# Replacing interface residues in a minibinder against a DUF3892 protein

Target, a DUF3892 domain-containing protein from Bacteroidota: MTFKHQVHCVILKEIAGQKVLTHICGKNQKGEMWNIGIEQAASGIATGMWEFFIVHDSKHIPLEFAQTEIGISLTTSGTPQNLLLELTPCNIL

Starting binder, 64 residues long: SMTMMQLLPEIASVPEKEGFRIVKNFFKEPAEKLGDPISDEIYLKAYKKLLEIHKEEVKIANNN

Structure prediction before any mutation:
Amino acid sequence: MTFKHQVHCVILKEIAGQKVLTHICGKNQKGEMWNIGIEQAASGIATGMWEFFIVHDSKHIPLEFAQTEIGISLTTSGTPQNLLLELTPCNIL
Amino acid sequence: SMTMMQLLPEIASVPEKEGFRIVKNFFKEPAEKLGDPISDEIYLKAYKKLLEIHKEEVKIANNN
């Protein structure tokens, strides 16, 4: 059984002048914000425990893990651009 | 927090009971945040999958 969650916003940190995705965030059924780290999310995807997705142009686009120069991250499946990086930043420090 | 790079070799270096406990601890906080009722059966499947991933990574790294 795979649990599915919509990602509504992301947390980026600047490292050496580049914005690095560190967390994905969403809302639970009570409207409360959750956030989880990229490593936890990527591991959950890899094990089939979780599926995360965004809604872009009325389409559900699943996330997949991606290898970057600084480690494991996440990207949108089947898109030339990583649409996660275009989401509204979460207002969480 | 623990990264996947740290998790995989750690669970591969210990007996199944200990590796299973490590995987549960790794996913406990995010499962609570997401509100998912993760059963021991699901954690065991995740543990076995992570072991498979690690074994494949080691095989690729050692490929002749």
């Amino acid at each position: 059984m795979t649990f599915k969650h919509q990602v509504h916003c992301v947390i980026l940190k600047e490292i050496a002048g580049q914005k690095v995705l560190t967390h994905i965030c969403g809302k639970n059924q009570k409207g409360e914000m959750w956030n989880i780290g990229i490593e936890q999310a990527a591991s959950g995807i890899a094990t089939g425990m979780w599926e995360f997705f965004i809604v872009h142009d009325s389409k559900h686009i699943p996330l997949e893990f991606a290898q970057t120069e600084i480690g494991i991250s996440l990207t949108t499946s089947g898109t030339p651009q990583n649409l996660l990086l275009e989401l509204t930043p979460c207002n969480i420090l | 927090s623990m990264t996947m790079m740290q998790l995989l070799p750690e669970i591969a270096s210990v007996p199944e009971k200990e590796g299973f406990r490590i995987v549960k601890n790794f996913f406990k906080e995010p499962a609570e945040k997401l509100g998912d009722p993760i059963s021991d059966e699901i954690y065991l499947k995740a543990y076995k999958k992570l072991l498979e991933i690690h074994k494949e990574e080691v095989k690729i790294a050692n490929n002749n």

The site combined a helical stretch of the target (Glu39, Gln40, Ser43, Gly44, Ala46 and Thr47) with a largely hydrophobic patch that included Phe3, Ile36, Met49 and Trp50. The binder met it with three helices and their adjoining loops. Every structure and outcome here came from computational prediction, and none was measured at the bench.

Each round altered the current lead, meaning the best design so far, and was compared with it.

## Round 1: Pro30Val and Ala46Asn

With Pro30Val and Ala46Asn, the design scored far below the starting binder. In the binder's second helix, Val30 kept proline's contacts with target Gln40 and Trp50 and added Ile36. In the third helix, Asn46 lay against target Met49, whereas alanine had touched Thr47. The binder's Met4 also lost its backbone hydrogen bond to target Glu39. Valine's branching or asparagine's polarity may have fitted poorly, and neither was kept.

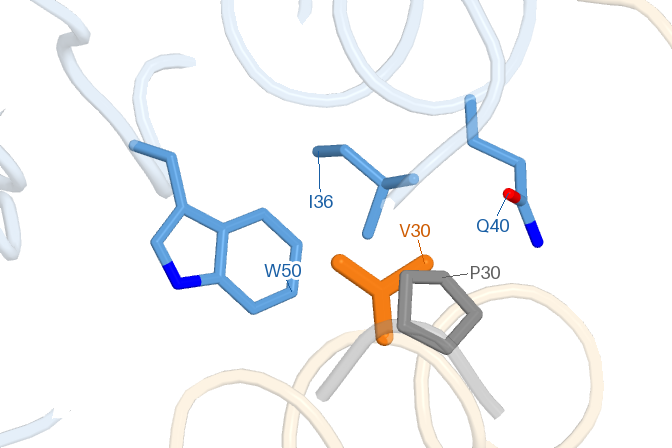
Pro30Val beside target Ile36, Gln40 and Trp50, with the old side chain in gray, the new one in orange and target residues in blue. These views use one predicted model apiece and draw its polar contacts as dashes; only those that persist from model to model count as bonds in the text.

## Round 2: Pro30Arg and Ile42Val

Computed binding went down with Pro30Arg and Ile42Val. Arg30 traded packing on target Gln40 and Trp50 for contact with Ile36 and a hydrogen bond to the backbone of Asn35, while the binder's Lys33 lost both its bonds to that asparagine. In the third helix, the shorter Val42 left target Phe3 and only grazed Met49. The new bond apparently could not repay these losses, so the starting design stayed the lead.

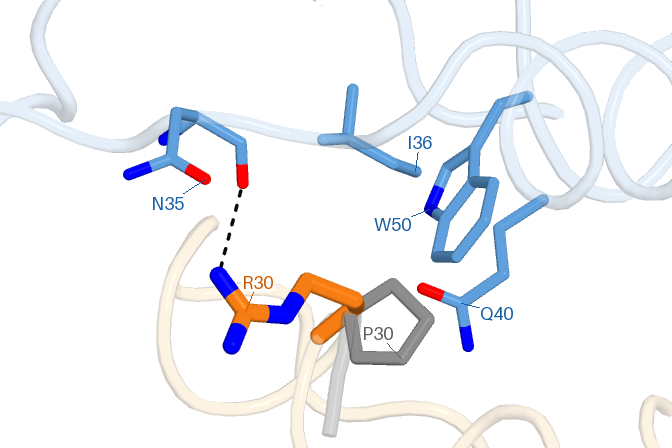
Pro30Arg with target Asn35, Ile36, Gln40 and Trp50.

## Round 3: Met4His and Ile38Val

Together, Met4His and Ile38Val were predicted to boost binding. In the first helix, His4 preserved the backbone bond to target Glu39 and the packing on Ser43. It added a hydrogen bond to Ser43 and contacts with Phe65 and Ile72, and the binder's Met5 now reached Ile72 too. In a loop, Val38 touched target Phe3 and Met49 just as isoleucine had.

Histidine's ring can both pack and hydrogen-bond, which plausibly suited a serine with hydrophobic neighbors, although the replacements were not tested separately. Both entered the new lead.

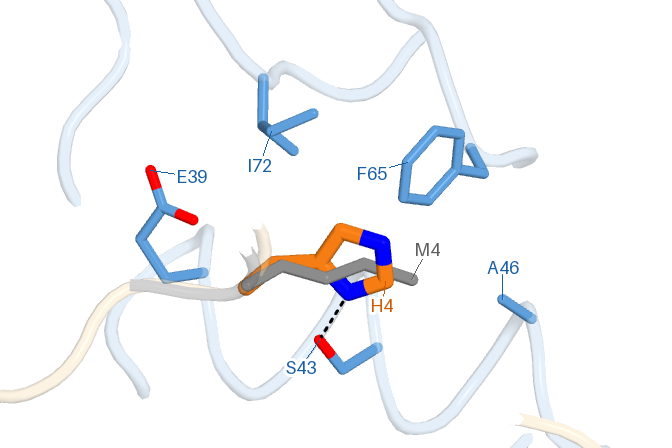
Met4His among target Glu39, Ser43, Ala46, Phe65 and Ile72.

## Round 4: Ala31Val and Asp36Gln

The variant carrying Ala31Val and Asp36Gln was expected to be a much weaker binder than the current lead. The binder's loop residue Asp36 had hydrogen-bonded to target His5 and Trp50. Neutral, longer Gln36 kept the first bond but exchanged the second for one to the backbone of Met49. Val31, in the second helix, made only glancing contacts. Farther away, the binder's His4 lost its backbone bond to target Glu39, suggesting a shifted fit. The pair was dropped.

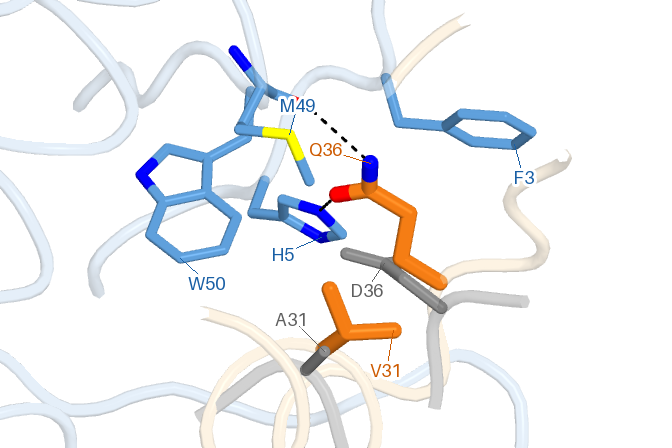
Asp36Gln and Ala31Val near target Phe3, His5, Met49 and Trp50.

## Round 5: Pro30Leu

On its own, Pro30Leu was predicted to diminish binding. Leucine touched the same target residues as proline did in the current lead: Ile36, Gln40 and Trp50. However, the binder's first helix rearranged, gaining contacts with target Ser43 and Ala46 but losing the Glu39 bond and the packing on Phe65 and Ile72. Extra bulk at position 30 may have nudged the binder out of place, and proline stayed.

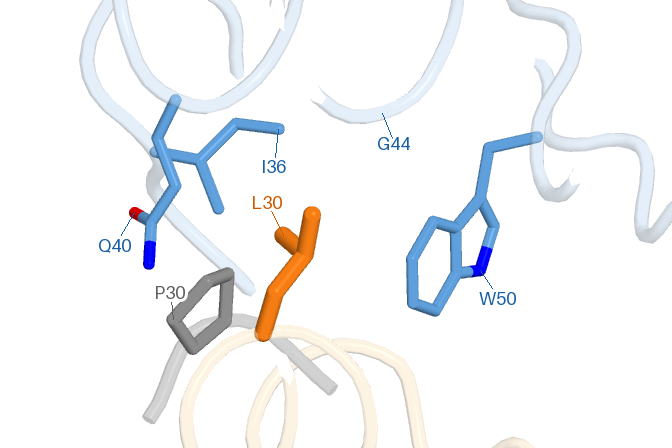
Pro30Leu against target Ile36, Gln40, Gly44 and Trp50.

## Round 6: Phe26Ala and Leu50Phe

Computed binding fell sharply with Phe26Ala and Leu50Phe. The binder's Phe26, in the second helix, had rested on target Gln40 and Ser43, but alanine hardly reached Gln40. In the third helix, Phe50 simply took over leucine's contact with target Thr47. The binder's His4 lost both hydrogen bonds, hinting that the Phe26 ring had supported that end of the interface. Neither replacement was retained.

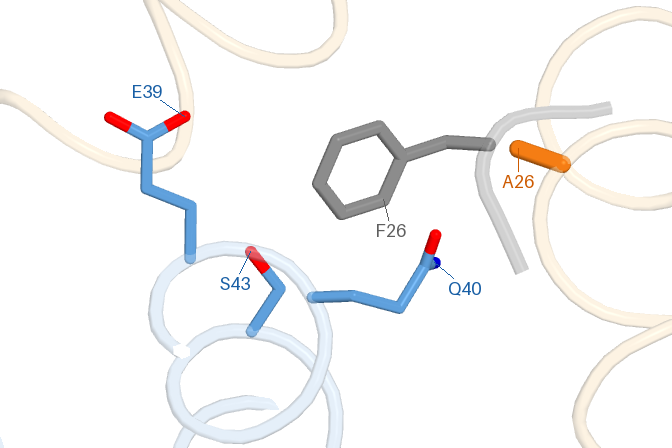
Phe26Ala with target Glu39, Gln40 and Ser43.

## Round 7: Phe27Pro and Glu57Phe

Phe27Pro with Glu57Phe scored far below the current lead. The binder's Phe27 had spanned target Ser43, Gly44, Met49 and Trp50, while Glu57, in the third helix, had no consistent partner. The variant could not be placed reliably on the target, so its contacts were unknown. Proline removed a broad packing surface and may have disrupted the second helix, since it lacks a backbone NH. The lead was unchanged.

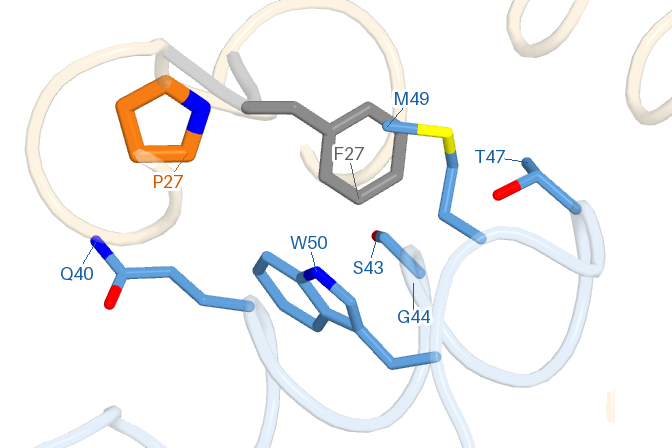
Phe27Pro at target Gln40, Ser43, Gly44, Thr47, Met49 and Trp50.

## Round 8: Phe26His and Lys33Tyr

Combining Phe26His with Lys33Tyr was predicted to diminish binding greatly. His26 formed a backbone bond to target Gln40 but gave up phenylalanine's packing. In the second helix, Lys33 had bonded to target Asn35 and leaned on Ile36, whereas Tyr33 turned toward target Asn28, Met33 and Trp34. The binder's His4 again lost both hydrogen bonds. The new contacts seemed poor substitutes for the old, and the pair was discarded.

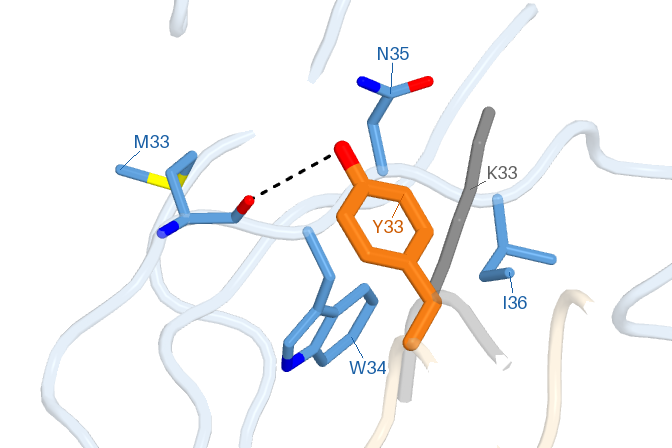
Lys33Tyr alongside target Met33, Trp34, Asn35 and Ile36.

## Round 9: Pro30His and Asp36Gln

A weaker binder was expected from Pro30His and Asp36Gln. His30 retained proline's three packing partners. Gln36 again bonded to target His5 and the Met49 backbone, without aspartate's bond to Trp50. The binder's Val38 also lost touch with target Phe3. Either a bulkier residue 30 or the rearranged loop bonds could have been responsible, and neither replacement went forward.

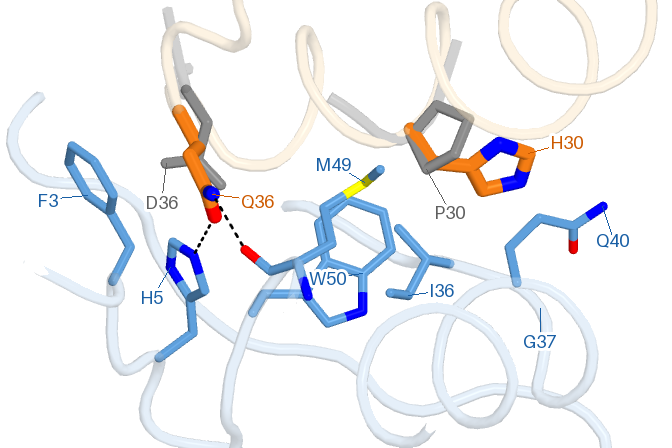
Asp36Gln and Pro30His with target Phe3, His5, Ile36, Gly37, Gln40, Met49 and Trp50.

## Round 10: Lys33Arg and Leu34Ala

Lys33Arg and Leu34Ala sent computed binding steeply down. The binder's Leu34, in the second helix, had nestled among target His5, Trp34, Ile36, Trp50 and Phe52, and alanine reached only Trp34. Arg33 preserved the positive charge but left target Asn35 and Ile36, making a backbone bond to Asn28 instead. Emptying the aromatic pocket was a likely cost, though arginine may have contributed. Both were set aside.

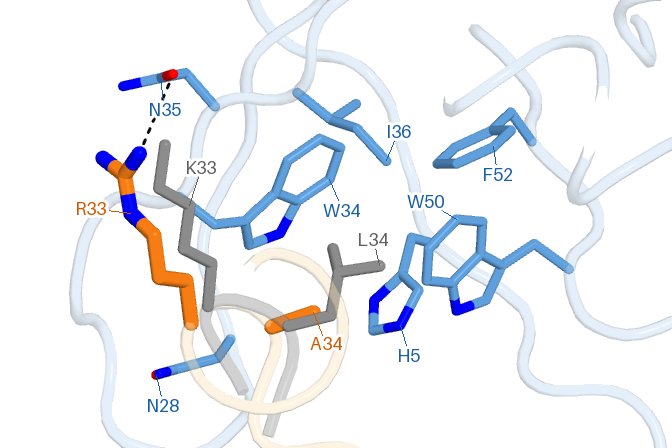
Leu34Ala and Lys33Arg amid target His5, Asn28, Trp34, Asn35, Ile36, Trp50 and Phe52.

## Round 11: Pro30Ala

The single replacement Pro30Ala scored above the current lead. Alanine still packed on target Ile36, Gln40 and Trp50. Nearby, the binder's Phe26 gained contact with target Glu39, and Phe27 with Gln40, although Lys33 lost its bond to the Asn35 side chain. A small, helix-friendly residue probably let the second helix settle closer than proline or the larger alternatives had. This design became the lead, carrying His4, Ala30 and Val38.

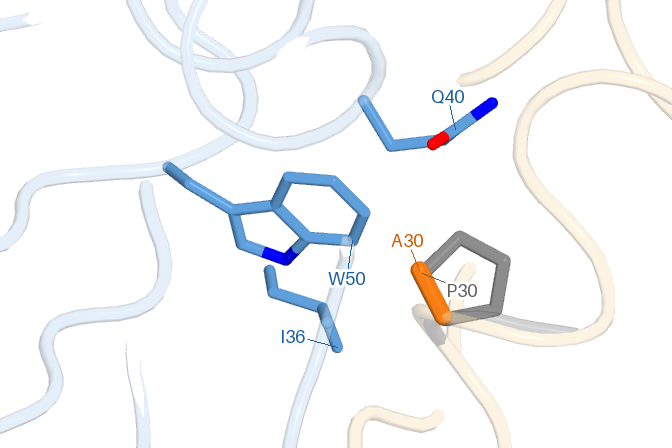
Pro30Ala facing target Ile36, Gln40 and Trp50.

## Round 12: Lys49Pro

Computed binding dropped a long way with Lys49Pro. The binder's Lys49 had packed against target Thr47, but proline held no lasting contact. At a distance, the binder's His4 and Phe26 both lost their interactions with target Glu39. Such remote effects suggested that proline had distorted the third helix and disturbed the whole fit. Lysine remained.

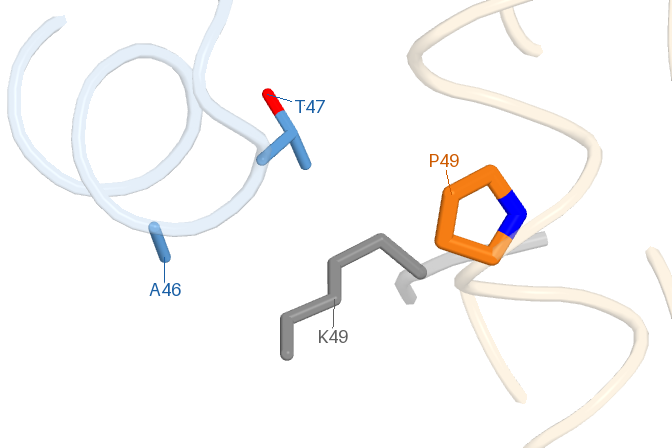
Lys49Pro next to target Ala46 and Thr47.

## Round 13: Tyr43Gln and Ile53Phe

Two third-helix replacements, Tyr43Gln and Ile53Phe, gave what was expected to be a far weaker binder. Gln43 only brushed target Met49, where tyrosine had packed, while Phe53 maintained isoleucine's contact with target Ala46. In the binder's loop, Asp36 lost its bond to target Trp50, and Pro37 and Val38 left Phe3. The tyrosine ring may have braced this region as well as covering the methionine. The lead stood.

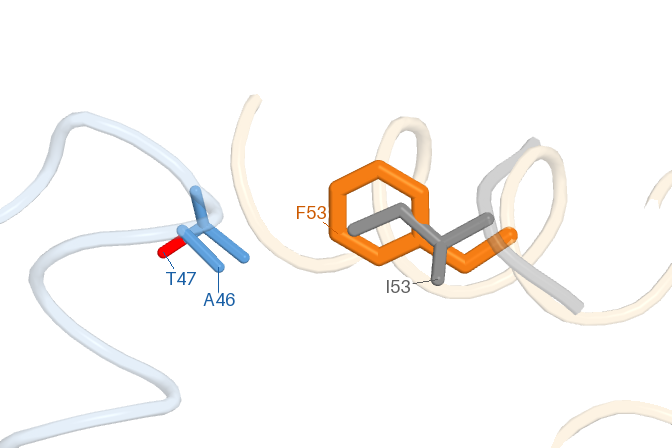
Ile53Phe beside target Ala46 and Thr47.

## Round 14: His4Phe and Ala30Pro

With His4Phe and Ala30Pro, the design scored far below the current lead. Phe4 kept histidine's packing and backbone bond and added target Ala46, but its ring could not hydrogen-bond to Ser43. Restored Pro30 missed target Ile36, and the contacts that the binder's Phe26 and Phe27 had gained in round 11 vanished. Proline had already scored below alanine, so phenylalanine's share of the decline was uncertain. Neither was adopted.

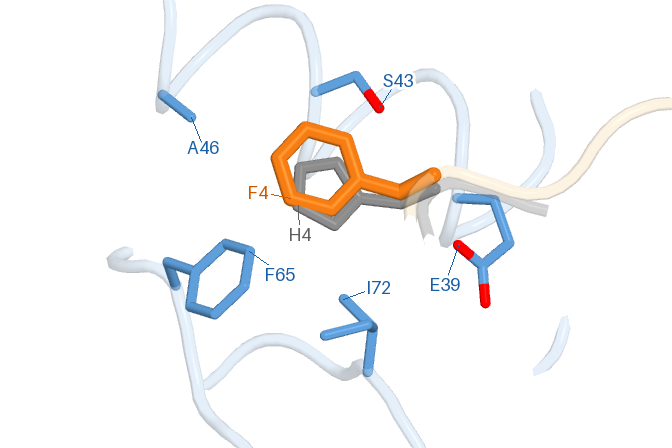
His4Phe among target Glu39, Ser43, Ala46, Phe65 and Ile72.

## Round 15: Ala30Gly and Ile53Val

Ala30Gly and Ile53Val were predicted to diminish binding severely. Gly30 left target Gln40 and scarcely met Ile36 or Trp50, while Val53 no longer held target Ala46. The binder's Phe26 and Phe27 again lost their recently gained contacts. Glycine offers no side chain and tends to loosen helices, so position 30 may have become too small, though the shorter residue 53 could also have mattered. Both were rejected.

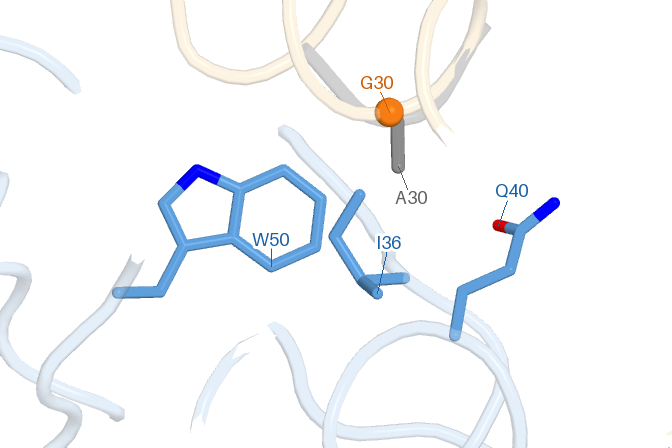
Ala30Gly opposite target Ile36, Gln40 and Trp50.

## Round 16: Phe26Arg and Ala31Leu

Computed binding went far down with Phe26Arg and Ala31Leu. Arg26 made a backbone bond to target Gln40 but lost the packing on Glu39, Gln40 and Ser43. Leu31 reached target Phe3, Met49 and Trp50, much more than alanine had. Yet the binder's His4 lost both hydrogen bonds, as in every variant lacking Phe26, which supported the idea that the ring steadied that end. The lead did not change.

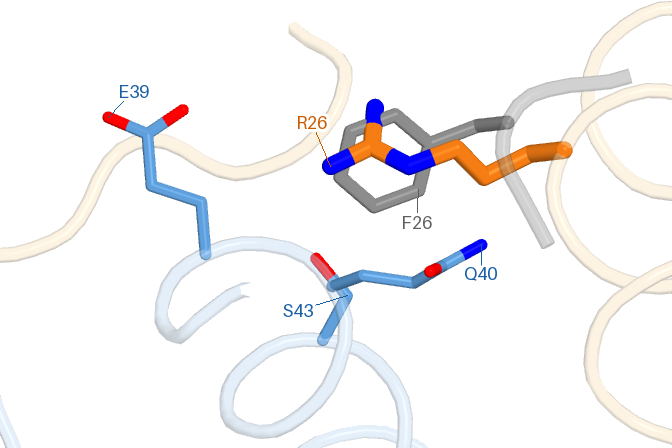
Phe26Arg with target Glu39, Gln40 and Ser43.

## The final design

The best design overall came from round 11 and carried Met4His, Pro30Ala and Ile38Val. It scored far above the starting binder, and its interface was predicted with confidence.

Final sequence: SMTHMQLLPEIASVPEKEGFRIVKNFFKEAAEKLGDPVSDEIYLKAYKKLLEIHKEEVKIANNN

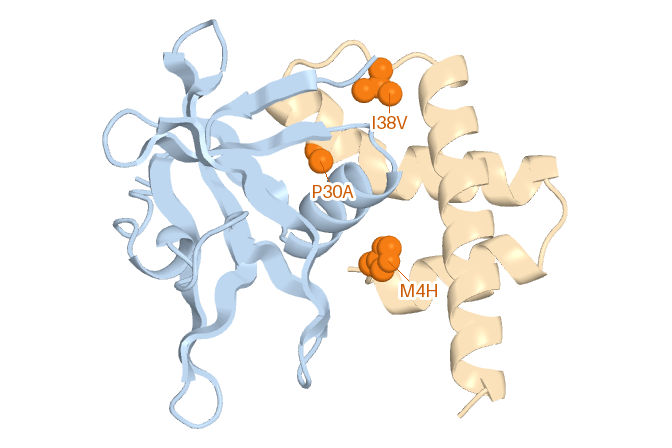
The final complex, with the target in pale blue, the binder in pale orange and the side chains that differ from the start as orange spheres.

## What this target wants from a binder

The predictions favored a hydrophobic face on the binder's second helix: Phe26 and Phe27 over the target's helical stretch, and Leu34 in the aromatic pocket around target Trp50. Between them, position 30 did best with alanine, the clearest preference because it was tested alone.

Evidence elsewhere came mostly from paired replacements. It favored polar partners at the edges: binder His4 for target Glu39 and Ser43, Lys33 for the Asn35 backbone, and Asp36 for His5 and Trp50. It also supported covering target Phe3 and Met49 with the binder's Val38, Ile42 and Tyr43, and resting an intact third helix against target Ala46 and Thr47.

The predictions argued against proline at binder positions 27, 30 and 49, bulk at 30 or 31, glycine at 30, and small or polar substitutes for the large packing residues. New contacts were seldom favored when they came at the expense of existing packing or the hydrogen bonds at position 4.